Scientist: The target is an acyl carrier protein from Verrucomicrobiota, possibly one domain of it, with this sequence: MPDSRLPRLQRIFRDVLDEPSLQLAEDFSTAAHPEWDSVVMVQIVLAVEQEFGCELEMAQVAEIKSVADILRCLP

The starting design is an 84-residue minibinder: MSVEEFIEILKKHGLANNEFSEEKYSFVVSFFLDLAKKYGVAVKEGSPVRISEEDLKEVLERLKEDKPKLFERVLSFIVRAINQ

Structure prediction before any mutation:
Amino acid sequence: MPDSRLPRLQRIFRDVLDEPSLQLAEDFSTAAHPEWDSVVMVQIVLAVEQEFGCELEMAQVAEIKSVADILRCLP
Amino acid sequence: MSVEEFIEILKKHGLANNEFSEEKYSFVVSFFLDLAKKYGVAVKEGSPVRISEEDLKEVLERLKEDKPKLFERVLSFIVRAINQ
Repeated sequence: MPDSRLPRLQRIFRDVLDEPSLQLAEDFSTAAHPEWDSVVMVQIVLAVEQEFGCELEMAQVAEIKSVADILRCLP
Repeated sequence: MSVEEFIEILKKHGLANNEFSEEKYSFVVSFFLDLAKKYGVAVKEGSPVRISEEDLKEVLERLKEDKPKLFERVLSFIVRAINQ
């Protein structure tokens, strides 16, 4: 079954990156996407916390390299 | 909160100088450097990274003027993170 959280993350990424046609996948990574810099990362994390009602620790955020990593931080 | 109040919090934790080496705080430093680059504030690239209090204030004031909602959220996030 596809992860139901992926469409919610896709909306967040589309908004933060201003790319309304972005197709998000779990392997979407900072290494392959230099537009996902530290400023974008903070915006994504803040939106994720609001969307999913959670608080991520800075140690968790420092280790995010891909969408799969974000999914592992979610409740 | 004001930019000056936030800078005082950073100074209490050593973030307004190069006393930090912990991995989690390197993310916060990277954030300020990327922000300085976006606003054309001159900072020395590379490691160890140093940003003067004056340059940090300029970067933060520009963020506050440019994107005030993001400014408030980011400062709150960073304060939370450094108090963890």

How does it sit?

Colleague: All structures and outcomes here are computed, and none has been checked by experiment. The binder's helices 2 and 4 cover a largely hydrophobic patch. Its Phe27, Phe31 and Phe77 lie over target residues including Val39, Val42, Leu46 and Met58. Around the edge, binder Lys38 and Arg80 pair with acidic side chains.

Scientist: What does F31L/V74R do?

Colleague: Binder Phe31 rests on the target's Val39 and Val42, while Val74 grazes Val42 and Leu46. The pair is expected to hurt badly, and no reliable bound arrangement emerges. Leucine may cover less surface, or arginine may force a charge against nonpolar residues.

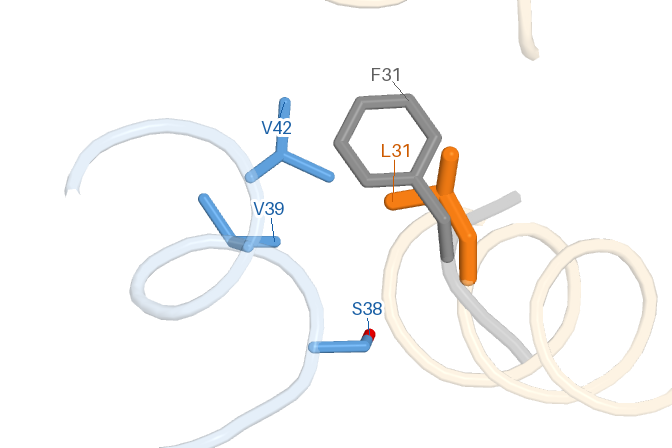
F31L is shown beside target Ser38, Val39 and Val42, with the old side chain gray, the new one orange and the target's residues blue. These views use one predicted model apiece and draw its polar contacts as dashes; the text follows the consensus of the predictions, so the two can differ.

Scientist: And F27E/Q84R?

Colleague: In the parent, still the starting design, Phe27 touches target Ser38, Met41, Val42, Met58 and Val61, and Gln84 lies against Glu57. This candidate is expected to hurt. Glu27 reaches only target Ala62, and Arg84 finds no lasting partner. A carboxylate is probably a poor substitute for a ring on that greasy surface, though either mutation could contribute.

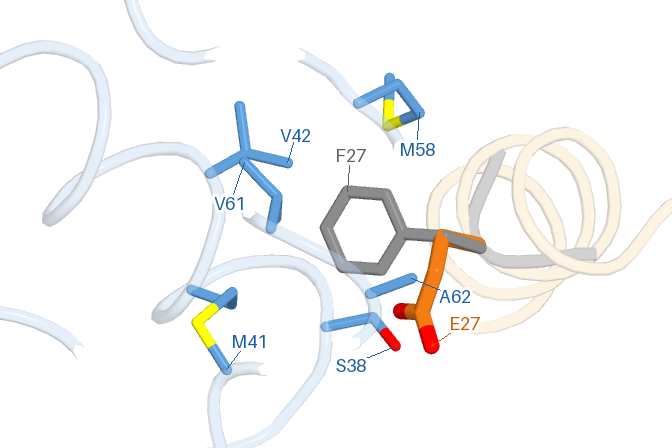
F27E appears with target Ser38, Met41, Val42, Met58, Val61 and Ala62.

Scientist: How about L35P/R80N?

Colleague: Binder Leu35 leans on target Val39. Arg80 forms salt bridges with Glu49 and Glu55 and hydrogen-bonds to the Leu56 backbone. These mutations are expected to hurt severely, leaving the placement uncertain. Proline may disrupt helix 2, and short, neutral asparagine cannot form salt bridges.

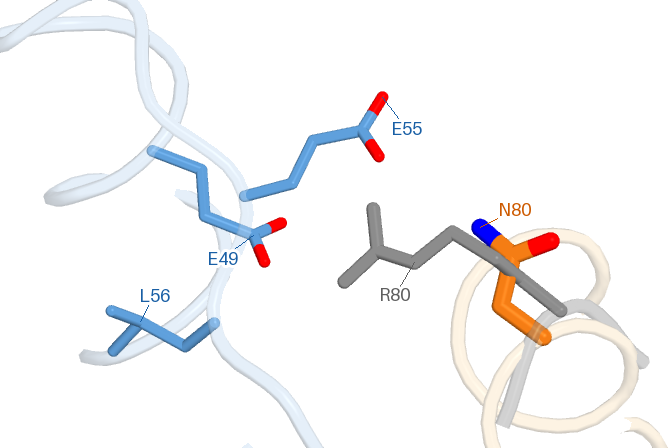
R80N is drawn near target Glu49, Glu55 and Leu56.

Scientist: What happens with V28I/S30T?

Colleague: Binder Val28 contacts target Met58, and Ser30 just brushes Ser38. Together they are expected to help, so this becomes the parent. Ile28 and Thr30 keep the same partners. Each adds a carbon, which may make the fit snugger, but the credit can't be divided.

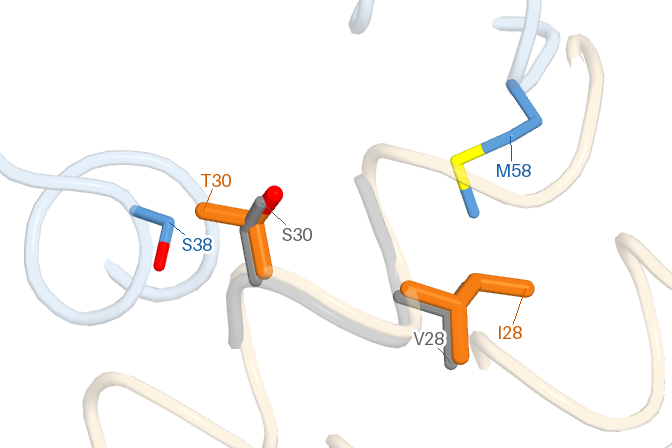
V28I and S30T are shown with target Ser38 and Met58.

Scientist: Where does F27E/F31Y lead?

Colleague: Binder Phe27 spans the patch from target Ser38 to Val61, and Phe31 now covers Ser38, Val39 and Val42. Changing both is expected to hurt greatly, and the model finds no dependable docking. The likely problem is placing a charge and a hydroxyl against mostly nonpolar side chains.

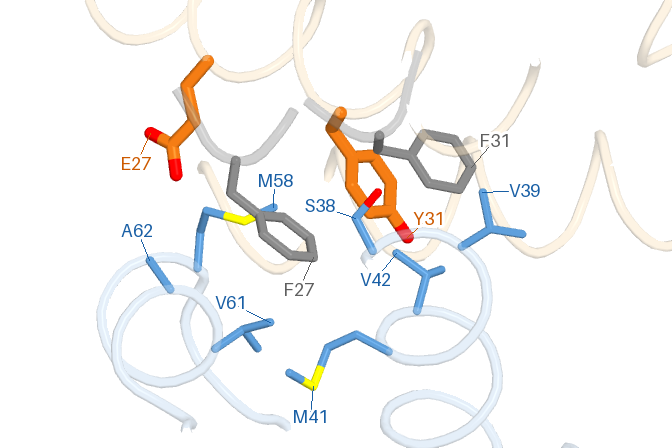
F27E and F31Y, laid onto the earlier design's pose, appear with target Ser38, Val39, Met41, Val42, Met58, Val61 and Ala62.

Scientist: What about S26I/K38R?

Colleague: Binder Ser26 has no regular partner on the target. Lys38 makes a salt bridge with target Asp37 and lies on Val39. This pair is expected to help and is carried forward. Arg38 keeps both interactions, Ile26 stays clear of the target, and binder Glu23 now sits near the like-charged target Glu63. Arginine's broader charged group may suit Asp37, but the contacts don't establish that.

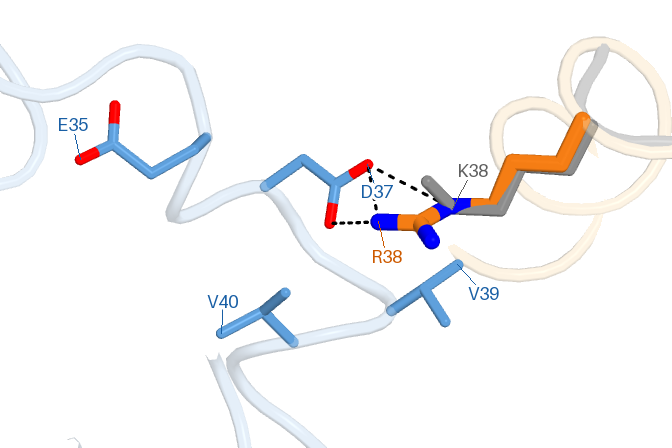
K38R is shown among target Glu35, Asp37, Val39 and Val40.

Scientist: How does D34S/Q84V fare?

Colleague: Binder Asp34 hydrogen-bonds to the side chain and backbone of target Ser38, despite sitting near the negative Asp37. Gln84 touches Glu57 and, in this parent, bonds to the Met58 backbone. The candidate is expected to hurt a great deal. Ser34 only skims Ser38 and Val39, Val84 loses contact, and a backbone bond from binder Thr30 to Ser38 disappears. The lost hydrogen bonds seem to outweigh any relief from repulsion, including that between binder Glu23 and target Glu63.

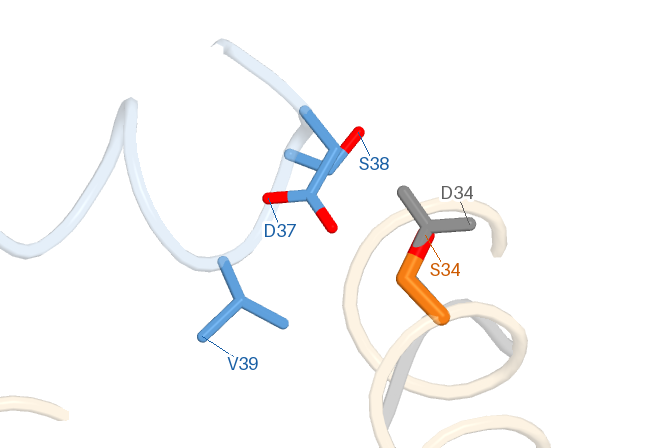
D34S is drawn with target Asp37, Ser38 and Val39.

Scientist: And R38I/Q84Y?

Colleague: Binder Arg38 pairs with target Asp37 and rests on Val39, while Gln84 meets Glu57 and Met58. Replacing them is expected to hurt substantially. Ile38 keeps Val39 but gives up the salt bridge, and Tyr84 has no consistent contact. Binder Thr30 and Asp34 each lose a bond to target Ser38 too, suggesting that this polar edge works as a unit.

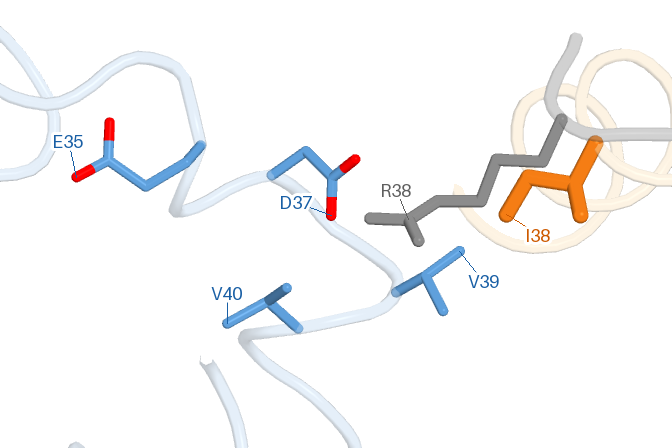
R38I appears beside target Glu35, Asp37, Val39 and Val40.

Scientist: What comes of V29L/A81G?

Colleague: Binder Val29 makes no steady contact with the target, and Ala81 sits against target Met58. The combination is expected to help, making it the new parent. Leu29 remains off the interface, Gly81 hardly reaches Met58, and binder Phe77 gains target Val61. Removing a methyl may let helix 4 settle closer, although leucine could also be supporting the fold.

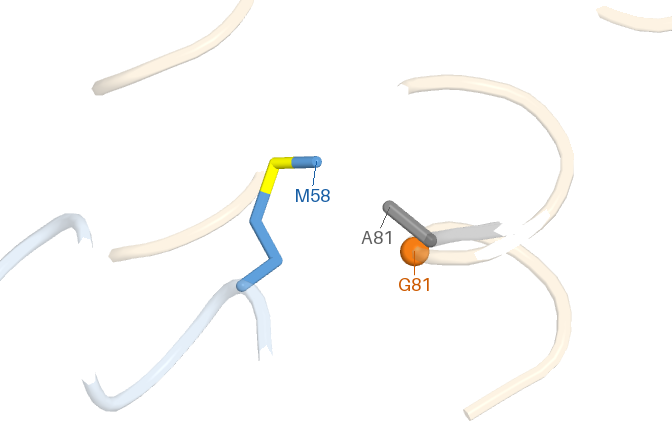
A81G is shown next to target Met58.

Scientist: What does R73W/F77Y do?

Colleague: Here binder Arg73 lies along target Leu46, and Phe77 contacts Val42, Val45, Leu46, Met58 and Val61. The mutations are expected to hurt heavily. Trp73 spreads over Val42, Val45 and Leu46. Tyr77 bonds to the Leu56 backbone but retains only Val45 and Met58 from the old set. Binder Phe27 also loses Ala62, and Gln84 its bond to Met58. The extra bulk and hydroxyl may displace a well-seated ring, at a cost the new contacts don't repay.

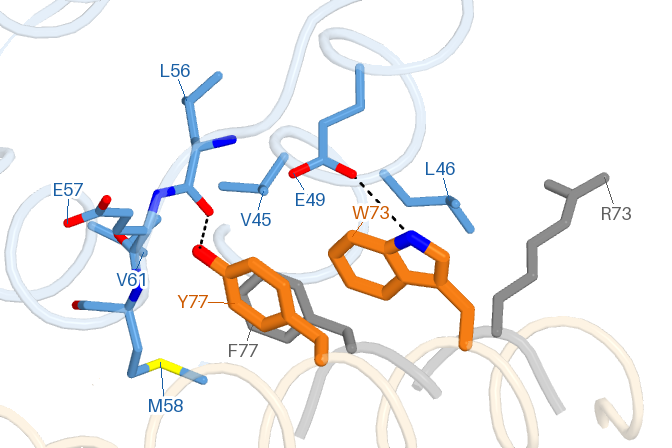
F77Y and R73W appear with target Val45, Leu46, Glu49, Leu56, Glu57, Met58 and Val61.

Scientist: How about E23M/L35F?

Colleague: Binder Glu23 is close to the target's Glu63, another negative charge, and Leu35 rests on Val39. This candidate is expected to hurt sharply. Met23 picks up target Ala62, but Phe35 scarcely meets Val39, and binder Phe77 loses Val42. The ring at 35 may fit poorly, though methionine's part isn't isolated.

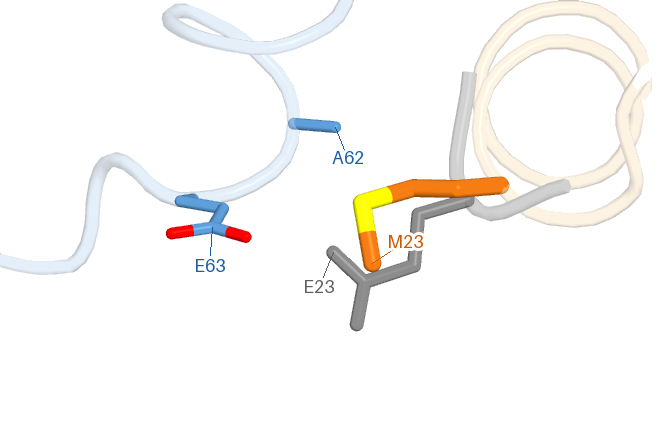
E23M is drawn near target Ala62 and Glu63.

Scientist: And E22S/E23P?

Colleague: Binder Glu22, in a loop, has no stable target contact, while Glu23, at the start of helix 2, neighbors target Glu63. These are expected to help, and both stay in the parent. Ser22 remains unengaged and Pro23 lightly touches target Ala62. Shedding negative charge may suit this acidic target, but since the Met23 candidate also removed a charge, shape may matter too. Serine followed by proline often starts a helix well.

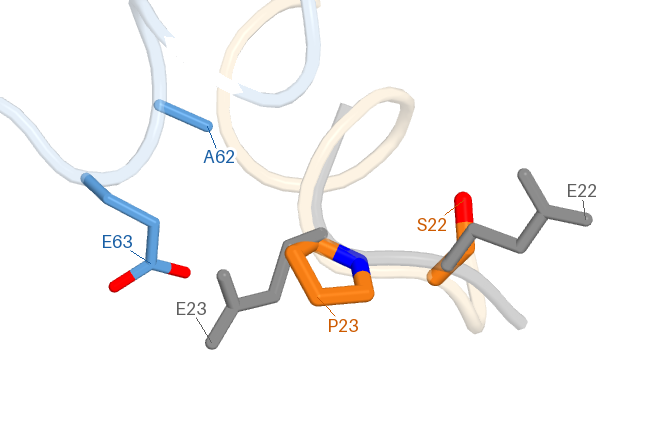
E23P and E22S are shown with target Ala62 and Glu63.

Scientist: What happens with T30A/G81S?

Colleague: Binder Thr30 bonds through its backbone to target Ser38, and Gly81 is barely within reach of Met58. The pair is expected to hurt considerably. Ala30 keeps the bond. Ser81 presses on Met58, while binder Phe77 loses Val42 and Gln84 loses its Met58 bond. That fits a side chain at 81 propping helix 4 away, although Ala30 may share responsibility.

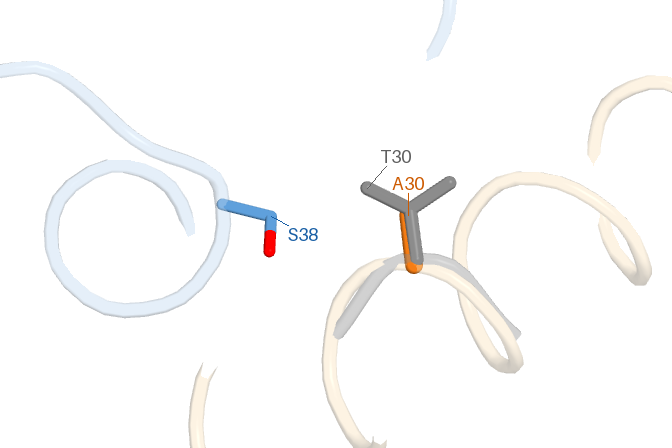
T30A appears beside target Ser38.

Scientist: Where does E54D/R73K lead?

Colleague: Binder Glu54 lies off the interface in helix 3. In this parent, Arg73 rests on target Leu46 and hydrogen-bonds to its backbone and to Gln50. The mutations are expected to make little difference, so the parent stands. Asp54 has no partner, and Lys73 keeps only the Leu46 packing, which suggests those hydrogen bonds add little.

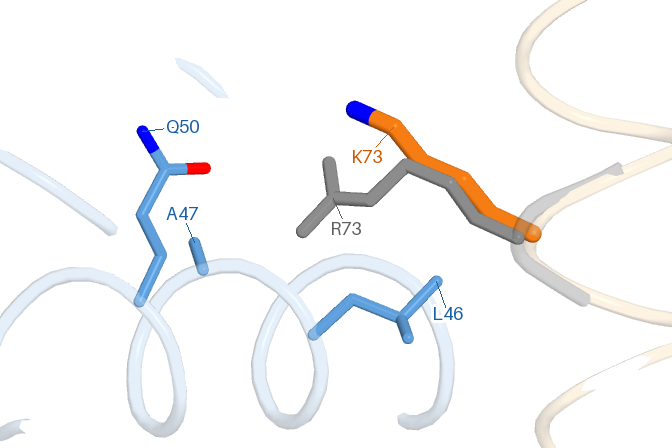
R73K is drawn with target Leu46, Ala47 and Gln50.

Scientist: What about L15I/N17T?

Colleague: Binder Leu15 and Asn17 are loop residues without steady target contacts. The candidate is expected neither to help nor to hurt appreciably, and it isn't kept. Ile15 and Thr17 also stay off the interface, presumably the reason.

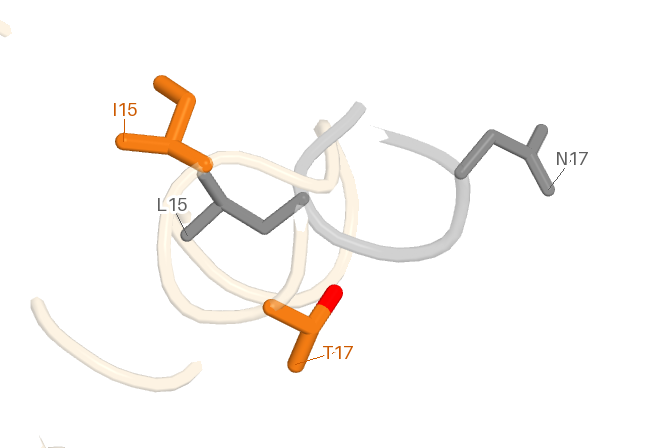
L15I and N17T are shown, with no target residue close enough to draw.

Scientist: And K44E/V59A?

Colleague: Neither binder Lys44, in a loop, nor Val59, in helix 3, engages the target. Predicted binding is essentially unchanged, and the parent remains. Glu44 and Ala59 make no contacts either, so even a charge reversal seems tolerable there.

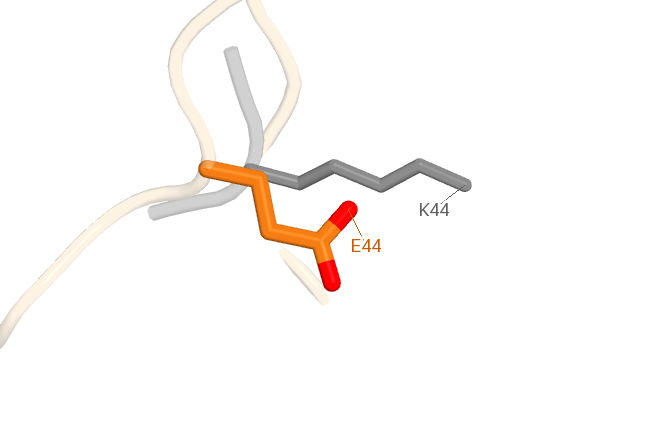
K44E is shown, with no target residue near enough to include.

Scientist: Which design comes out best overall?

Colleague: The one combining V28I/S30T, S26I/K38R, V29L/A81G and E22S/E23P. Its interface is confidently modelled, and it is expected to bind far better than the starting design.

Its sequence is: MSVEEFIEILKKHGLANNEFSSPKYIFILTFFLDLAKRYGVAVKEGSPVRISEEDLKEVLERLKEDKPKLFERVLSFIVRGINQ

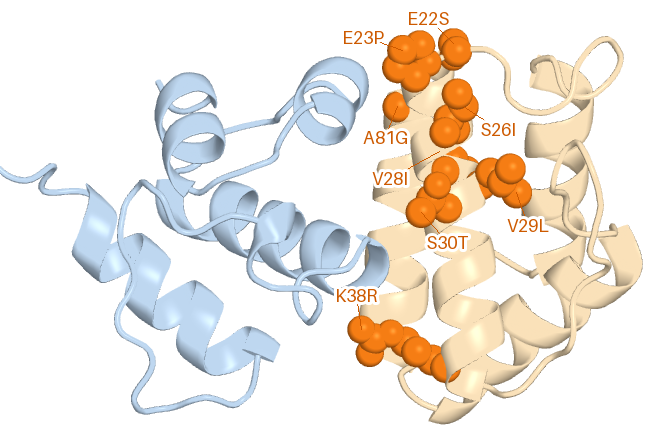
The whole final complex shows the target in pale blue and the binder in pale orange, with side chains that differ from the start as orange spheres.

Scientist: So what does this target want from a binder?

Colleague: Mutations came in pairs, so individual roles are inferred. The predictions favor phenylalanines at binder positions 27, 31 and 77, covering the target's hydrophobic surface around Val42 and Met58. Aliphatic side chains flank them, with Ile28 on Met58, Leu35 on Val39 and Leu70 on Gln43. Glycine at 81 appears to leave useful room.

At the rim, they favor polar partners: binder Arg38 for target Asp37, Arg80 for Glu49 and Glu55, Thr30 and Asp34 for Ser38, and Gln84 for Glu57 and the Met58 backbone. Position 73 accepts arginine or lysine along Leu46, and Ser22 with Pro23 suits the start of helix 2.

They disfavor charges or hydroxyls in the aromatic core, extra bulk at 35 or 73, proline within the body of helix 2, and giving up the rim's salt bridges or the hydrogen bonds of Asp34 and Gln84.